Scientist: The target is a diacylglycerol kinase family protein from Sphingomonas sp.

Target sequence: MDTLPRSAALVVNTKSRRGQDAFRDACRLLREAGVELISAHPVPKPDQLVKTVCEVVRDGAPMVIIGGGDGSLSSSVDHLVGTDAVFAVLPLGT

Starting antibody Fv, each chain numbered sequentially: VH: EVQLQESGPGLVKPGGSLSLSCAASGFTVEESYMSWVRQTPERGLEWVAYIPAYIDTPYAPSTVKGRFTVSRDNAKNTLYLQMNSLTSEDTAVYYCAANKGPSPTTLDYWGQGTLVTVSS VL: DIQMTQSPASLSASVGDRVTITCRASENIKDRLAWYQQKPGKSPKLLVYNADTLEEGVPSRFSGSGSGTDFSLTISSLQPEDFATYYCQHGSYKTITFGSGTKLEIK

Backbone model:
């Protein structure tokens, strides 16, 4: 891939209080790194993570940054087959 | 209960400026996708500004880009629209609108609207 | 920018009629289309989102259908309170576009 989109939507699993703090930090750090966040979605219910990623892709986000575990990413990828969106994972430790 | 209340009506001369406000209650403006939509009988509904939840990246159509700027004050739970270089074509009823769901693309709640008149 | 072509611009109908209003997008917008009702002097009210999902509290005589580029709103048995102007709307993360509206009048 010659270039990555400079704009991204951020979707973060915020089930715990640590997840909520990580969401705020991720927004700040991504902006400081030069990423233009077009939307940011704290998702406290893990079973809503896939739905939120799908809605962001349907809204036309050029890149989606996902904070979550491997299972959440795998479920999200199944719904993304055939889309033009670029995906990245942001590990938000345990 | 969700409520959106736009500032009162405004009368402005061509070339002038006006700032609209929209006070929100029953929900948090920072956590919501907020929009301004205007209306005339001739053109119907026209989106003029949008700001996403949690971030300050404003969007506007080419018709008003550079002249209209949306912003919010999370401490006051209030949305603003700064309108500059106004012409008679900007005369309209202006609505504040919100989306509280995970999709930023529908407008679930609307204010009552406020008339902006641009006339000599 | 995506253009939304709404038709008809106006129509007349009688109470009890079945009415269909259409909206065409200039490109594939999947199911990202909403319908609004607006009565004179009032703010718009969301009726349908995601093309076919009824907003809470909206009477079941309203239904939305379509995907891709062609969408419709149907009122199965028109009631006196349904005479209003109807708008379709598409939105993305950075733009929101309304159709030009359909004024539904009593015959």
């Amino acid at each position: 891939m010659d270039t990555l989109p400079r704009s991204a939507a951020l979707v973060v699993n915020t089930k715990s209080r640590r997840g909520q703090d990580a969401f705020r930090d991720a927004c700040r750090l991504l902006r400081e790194a030069g990423v233009e966040l077009i939307s940011a979605h704290p998702v406290p219910k893990p079973d809503q993570l896939v739905k939120t990623v799908c809605e962001v892709v349907r809204d036309g986000a050029p890149m989606v940054i996902i904070g979550g575990g491997d299972g959440s990413l795998s479920s999200s990828v199944d719904h993304l087959v055939g889309t033009d969106a670029v995906f990245a994972v942001l590990p938000l430790g345990t | 209960e969700v409520q959106l209340q736009e500032s009162g009506p405004g009368l402005v001369k061509p070339g002038g400026s006006l700032s609209l406000s929209c006070a929100a209650s029953g929900f948090t403006v920072e956590e919501s996708y907020m929009s301004w939509v205007r209306q005339t009988p001739e053109r119907g509904l026209e989106w003029v500004a949008y700001i996403p939840a949690y971030i300050d990246t404003p969007y506007a159509p080419s018709t008003v880009k550079g002249r209209f700027t949306v912003s919010r004050d999370n401490a006051k739970n209030t949305l603003y629209l700064q309108m500059n270089s106004l012409t008679s074509e900007d005369t309209a009823v202006y609505y504040c609108a919100a989306n509280k769901g995970p999709s930023p693309t529908t407008l679930d709640y609307w204010g009552q609207g406020t008339l902006v008149t641009v006339s000599s | 920018d995506i253009q939304m072509t709404q038709s008809p611009a106006s129509l007349s109908a009688s109470v009890g009629d079945r009415v269909t209003i259409t909206c065409r997008a200039s490109e594939n917008i999947k199911d990202r289309l909403a319908w609004y009702q607006q009565k004179p002097g009032k703010s718009p009210k969301l009726l349908v989102y995601n093309a076919d999902t009824l907003e809470e509290g909206v009477p079941s005589r309203f239904s939305g259908s379509g995907s891709g580029t062609d969408f419709s709103l149907t009122i199965s048995s028109l009631q006196p309170e349904d005479f209003a102007t109807y708008y379709c709307q598409h939105g993305s993360y950075k733009t929101i576009t309304f159709g030009s509206g359909t004024k539904l009048e009593i015959k």

Colleague: All structures and binding outcomes here are computed, with no affinity measurements behind them.

Scientist: I'm thinking about heavy Y33Q/P52A/P104A with light S92T. Worth it?

Colleague: Probably, yes. A gain in binding is predicted, so this becomes the working design. Heavy A104 gains a backbone hydrogen bond to target D59, plausibly because alanine has the amide hydrogen proline lacks. Heavy Q33 loses tyrosine's hydrogen bond to target H41, heavy A52 only grazes target I38, and light T92 stays marginal. No single mutation can take the credit.

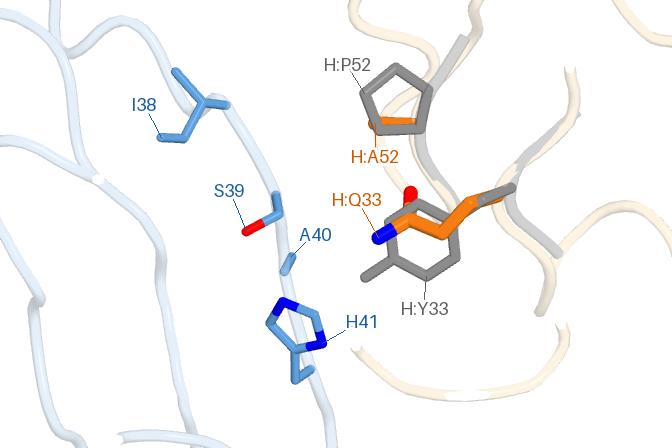
Heavy Y33Q/P52A near target I38, S39 and H41, with old side chains gray, new ones orange and target residues blue. In every panel, a dashed line is a polar contact in that particular model; a bond that most other predictions lack is treated as absent in the text.

Scientist: Could light R32K/Y93N cost the binder some grip?

Colleague: Yes, the modelled grip loosens. Light K32 forms salt bridges with target E55 and D59, but light N93 loses the ring's contacts with target G60, A61 and P62. That lost coverage may outweigh the charge pairing.

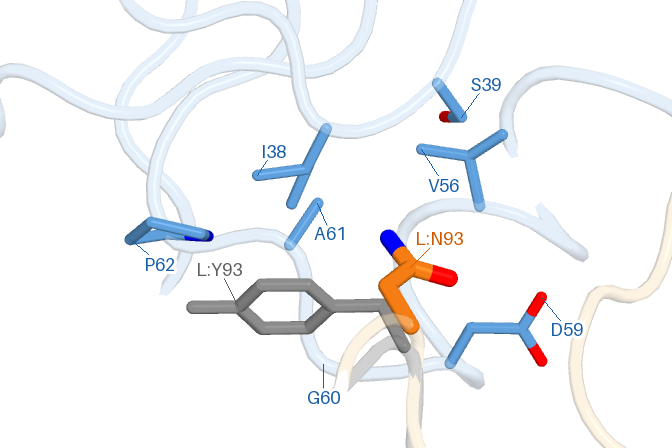
Light Y93N beside target I38, D59, G60, A61 and P62.

Scientist: Is light K94F something I'd regret ordering?

Colleague: No, it improves predicted binding and joins the working design. In CDR-L3, lysine had no stable target contact, whereas phenylalanine rests against target I38. Covering that hydrophobic side chain is a likely reason. Neighbouring light Y93 also gains a hydrogen bond to target S39.

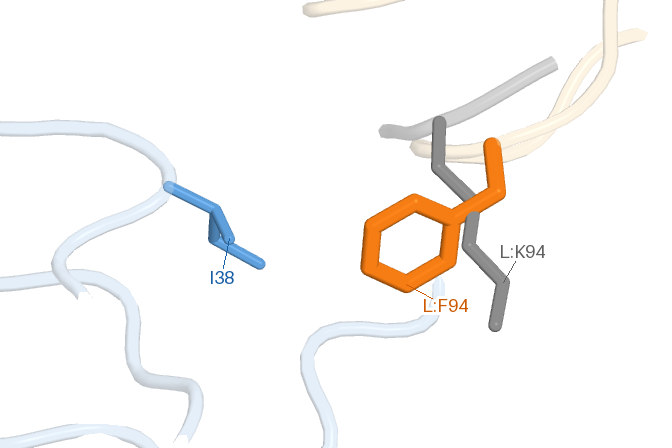
Light K94F beside target I38.

Scientist: How does heavy A53Y/I55V stack up against the working design?

Colleague: Far behind it, as predicted. Heavy Y53 adds a backbone hydrogen bond to target A40 and lies against target H41. But heavy V55, one carbon shorter than isoleucine, loses target C27, S39 and A40. Either CDR-H2 mutation could contribute.

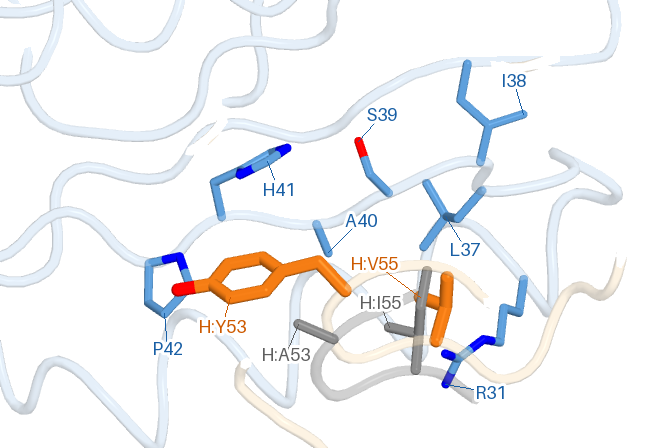
Heavy A53Y/I55V near target R31, L37, A40 and H41.

Scientist: Rate heavy Q33L/P102Q as positive, negative or null for affinity.

Colleague: Negative, the prediction says. Heavy P102, in CDR-H3, sat against helical target residues T52 and E55, and glutamine makes no lasting contact. Heavy L33 also loses a faint touch on target S39 and H41. Proline's compact, rigid ring may suit that helix face.

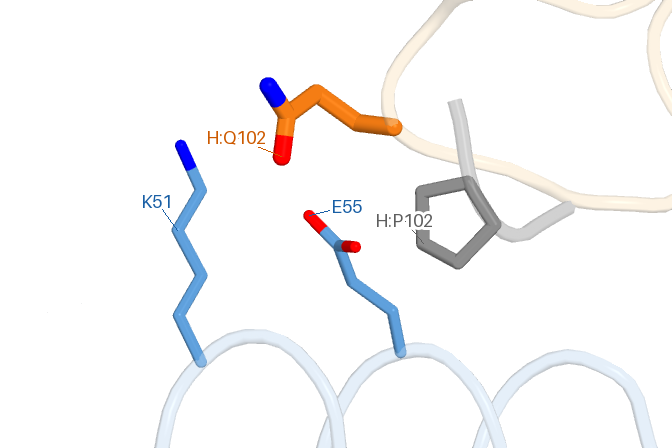
Heavy P102Q near target K51 and E55, with the old binder laid onto the new pose.

Scientist: Does heavy I55V alone improve binding?

Colleague: No, computed binding declines. Isoleucine spanned target C27, R31, L37, S39 and A40, while valine keeps only L37. The extra carbon seems to help fill the space between the target's helix and strand.

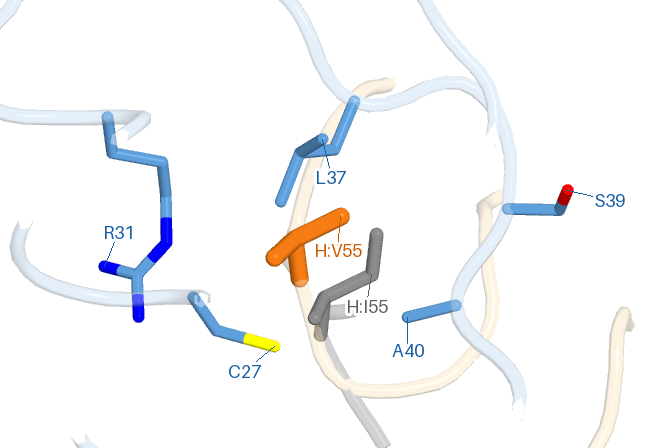
Heavy I55V among target C27, R31, L37, S39 and A40.

Scientist: Would heavy S103D with light D31S/R32H/Y93H be worth trying?

Colleague: Probably not; binding is predicted to fall sharply. Light S31 loses the salt bridge to target R58, light H32 loses touch with that arginine, and heavy D103 leaves target E55, perhaps repelled by its like charge. Light H93 trades target I38, S39 and A61 for H41 and E55. The whole pose differs, so blame is hard to assign.

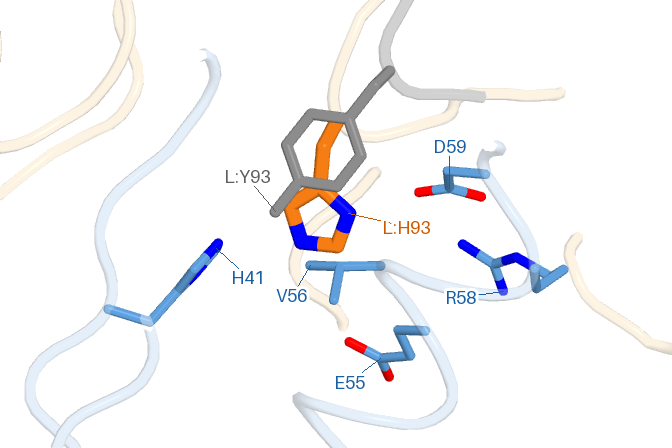
Light Y93H near target H41, E55, V56 and D59, with the old binder laid onto the new pose.

Scientist: Might heavy T57V/P102Y loosen the grip?

Colleague: Yes, considerably, in the prediction. Heavy T57 hydrogen-bonded to the backbone of target L37, and valine, though similar in shape, has no hydroxyl to do so. Heavy Y102 keeps target T52 but exchanges E55 for H41. Both could matter.

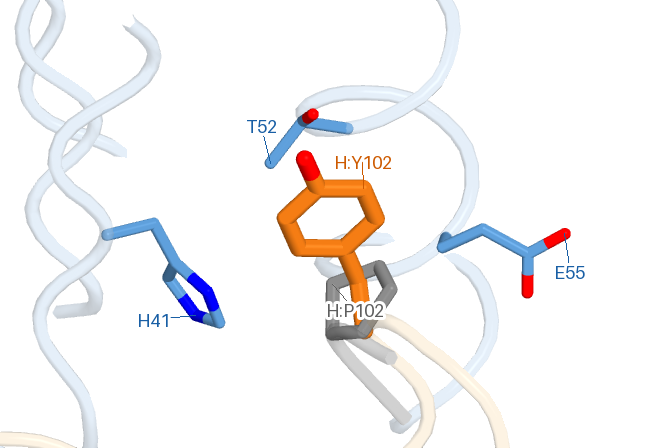
Heavy P102Y near target H41, T52 and E55.

Scientist: Would I regret heavy T106I/D108Q with light E55Q/T95S?

Colleague: Not really; expected binding is about unchanged, and the working design stays. None of these positions had a stable target contact, and afterwards only heavy I106 brushes target E55.

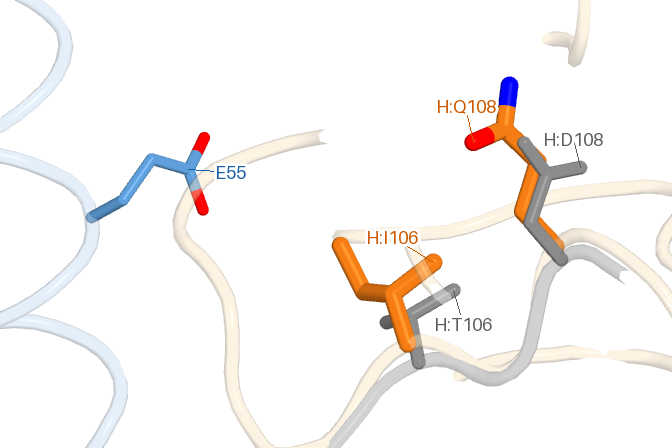
Heavy T106I/D108Q with target E55.

Scientist: How does light E55Q alone compare?

Colleague: It's predicted to fall behind. Neither side chain at this CDR-L2 position holds the target. Heavy I55 loses target R31, but direct contacts don't explain the decline. The other mutations in the previous trial may have offset it.

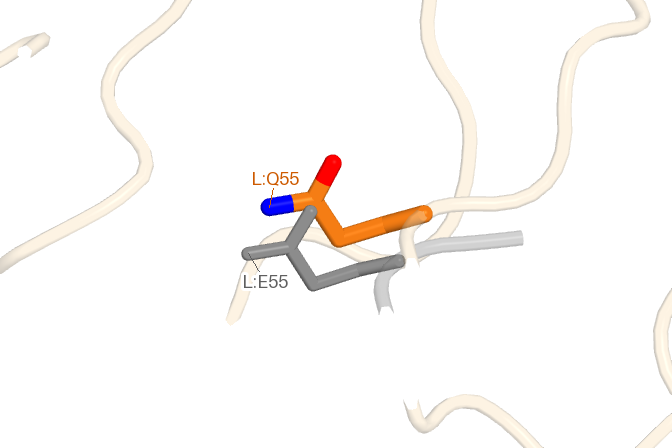
Light E55Q, with no target residue close enough to draw.

Scientist: Positive, negative or null for heavy Y54W/I55H/T57V/A104I?

Colleague: Strongly negative, by prediction. Heavy W54 adds target R24 and A40 to tyrosine's F23 and P42, and heavy I104 keeps the backbone bond to target D59. However, heavy H55 retains only target L37, and heavy V57 loses the hydrogen bond there. A larger ring apparently cannot compensate.

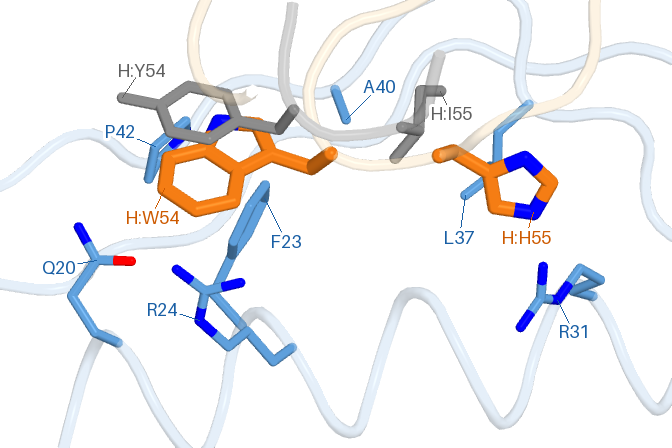
Heavy Y54W/I55H near target F23, R24, L37, A40 and P42.

Scientist: Is binding improved with heavy Q33R/P102R?

Colleague: No, it declines steeply in the model. Heavy R33 has no stable contact, and heavy R102 merely skims target E55, losing proline's fit against target T52. A nearby opposite charge doesn't guarantee a salt bridge.

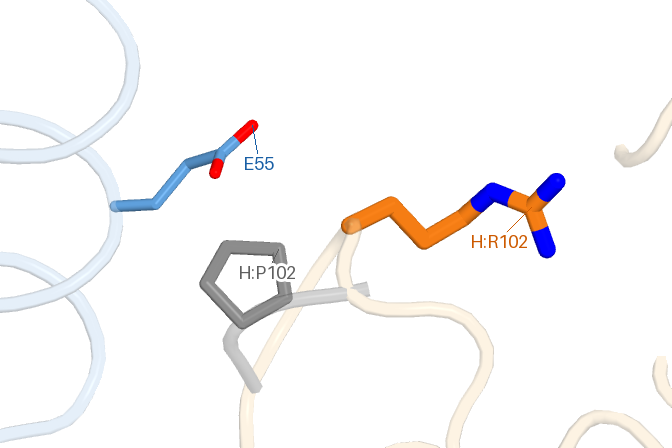
Heavy P102R near target E55, with the old binder laid onto the new pose.

Scientist: What about heavy Y50W? Worth it?

Colleague: Probably not; weaker binding is expected. Tyrosine hydrogen-bonded to the backbone of target I38, while tryptophan makes no steady contact. Heavy I55 also loses target C27, so the bulkier ring may disturb CDR-H2.

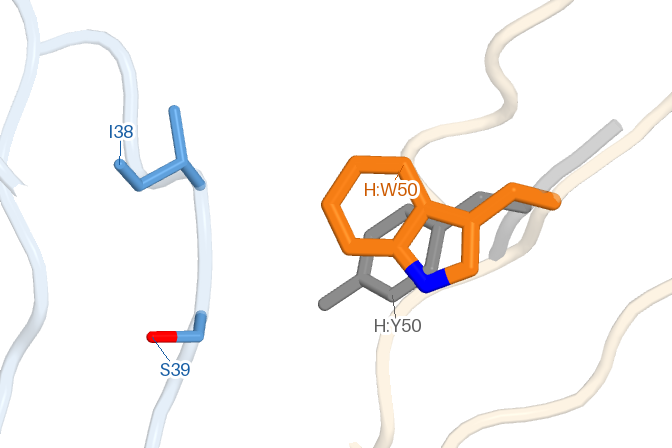
Heavy Y50W beside target I38 and S39.

Scientist: Could heavy T57E/P102G/A104G with light F94K cost some grip?

Colleague: Yes, a great deal is predicted to go. Heavy E57 exchanges its bond to target L37 for a salt bridge with target R31, and heavy G102 swaps proline's packing for a backbone bond to target H41. Light K94 gives up target I38. Heavy G104 still bonds to target D59, but two glycines may leave CDR-H3 too flexible.

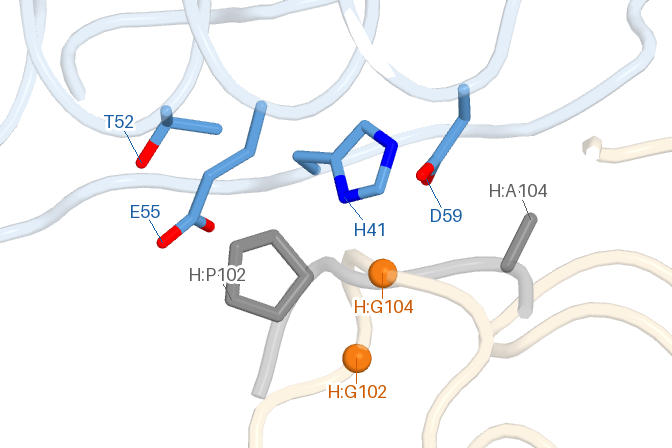
Heavy P102G/A104G near target H41, T52, E55 and D59.

Scientist: Is heavy E30Q/A52S/S103R with light T92Y an order I'd regret?

Colleague: Probably; modelled binding gets much worse. Heavy R103 gains a salt bridge to target E55, light Y92 covers target D59 and G60, and heavy S52 stays peripheral. Against that, neutral heavy Q30 loses the salt bridge to target R24, and heavy P102 slips off target T52. Those losses may dominate.

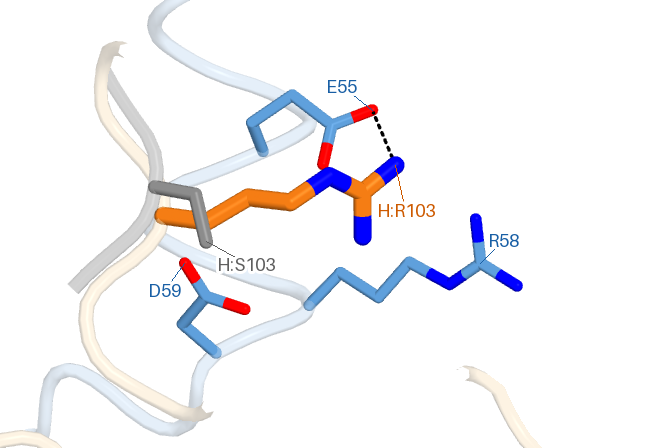
Heavy S103R near target E55, R58 and D59.

Scientist: Where does heavy T105N stand against the working design?

Colleague: Far behind in predicted binding. Asparagine hydrogen-bonds to target D59, which threonine hardly reached, but heavy I55 loses target C27, A40 and its bond to R31. Making the new bond may pull the binder away from better contacts.

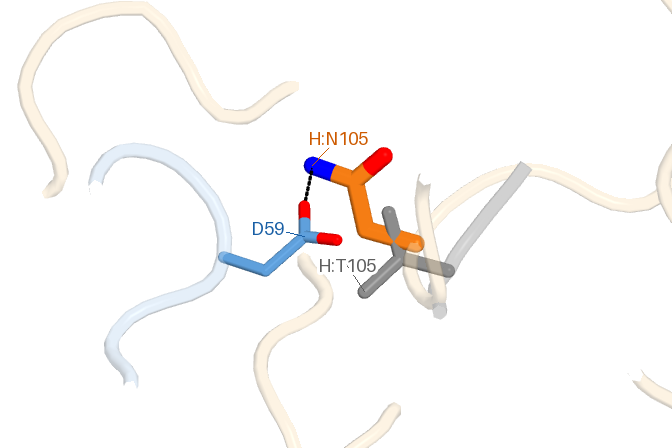
Heavy T105N beside target D59.

Scientist: How would you rate heavy Y50E for affinity?

Colleague: Null, most likely, in the prediction, so it isn't kept. Glutamate loses the bond to target I38, but the pose shifts and heavy Y59 bonds to that backbone instead. This substitute, absent with tryptophan, may explain the tolerance.

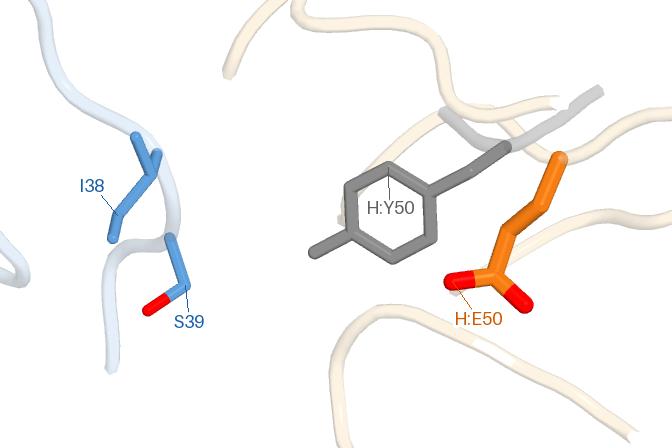
Heavy Y50E beside target I38 and S39.

Scientist: Does heavy P58T/D108E bind better than the working design?

Colleague: Yes, predicted binding improves, and both are kept. Neither position holds the target before or after, so the effect is presumably indirect. Heavy T57 now leans on target I38 and light T92 on target D59, while heavy I55 lets go of target R31.

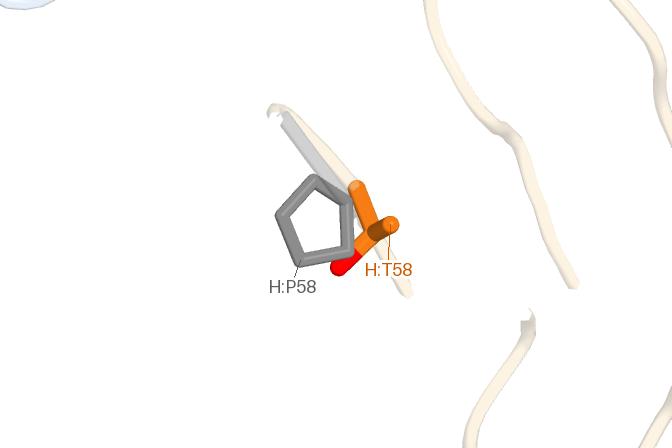
Heavy P58T, with no target residue close enough to draw.

Scientist: Which design is best overall?

Colleague: That one, carrying heavy Y33Q/P52A/P58T/P104A/D108E and light S92T/K94F. It is predicted to bind far better than the start, with a confidently modelled interface.

Its sequence: VH: EVQLQESGPGLVKPGGSLSLSCAASGFTVEESQMSWVRQTPERGLEWVAYIAAYIDTTYAPSTVKGRFTVSRDNAKNTLYLQMNSLTSEDTAVYYCAANKGPSATTLEYWGQGTLVTVSS VL: DIQMTQSPASLSASVGDRVTITCRASENIKDRLAWYQQKPGKSPKLLVYNADTLEEGVPSRFSGSGSGTDFSLTISSLQPEDFATYYCQHGTYFTITFGSGTKLEIK

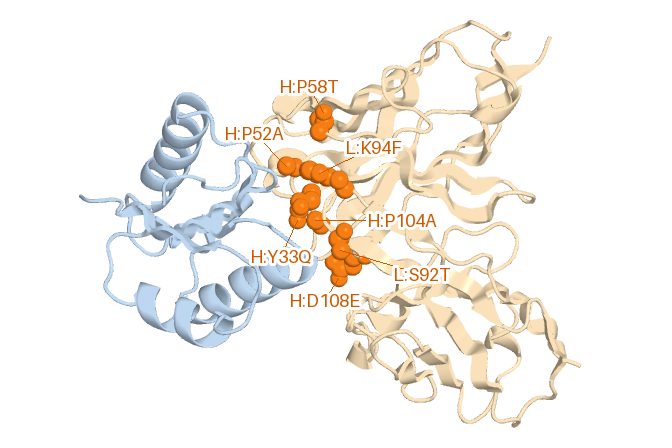
The final complex, target pale blue and binder pale orange, with side chains that differ from the start as orange spheres.

Scientist: So what does this target want from a binder?

Colleague: The predictions favor hydrophobic coverage around target L37 to A40, secured by hydrogen bonds to the backbone. Single mutations support isoleucine at heavy 55 and phenylalanine at light 94. Heavy Y50 and T57 supply hydroxyls for that backbone, though the first can be replaced, and heavy Y54 covers target F23 and P42.

Along the target helix from T52 to D59, they favor compact heavy P102, a backbone bond from heavy A104 to target D59, and light D31, R32 and N50 around target R58 and E55. The ring of light Y93 links both regions. Most of these preferences rest on contacts or combined mutations, so they are less certain.

They disfavor shortening heavy I55, tryptophan at heavy 50, asparagine at heavy 105 and light E55Q alone. Above all, avoid trading close packing for an extra hydrogen bond or salt bridge, which repeatedly accompanied weaker predicted binding.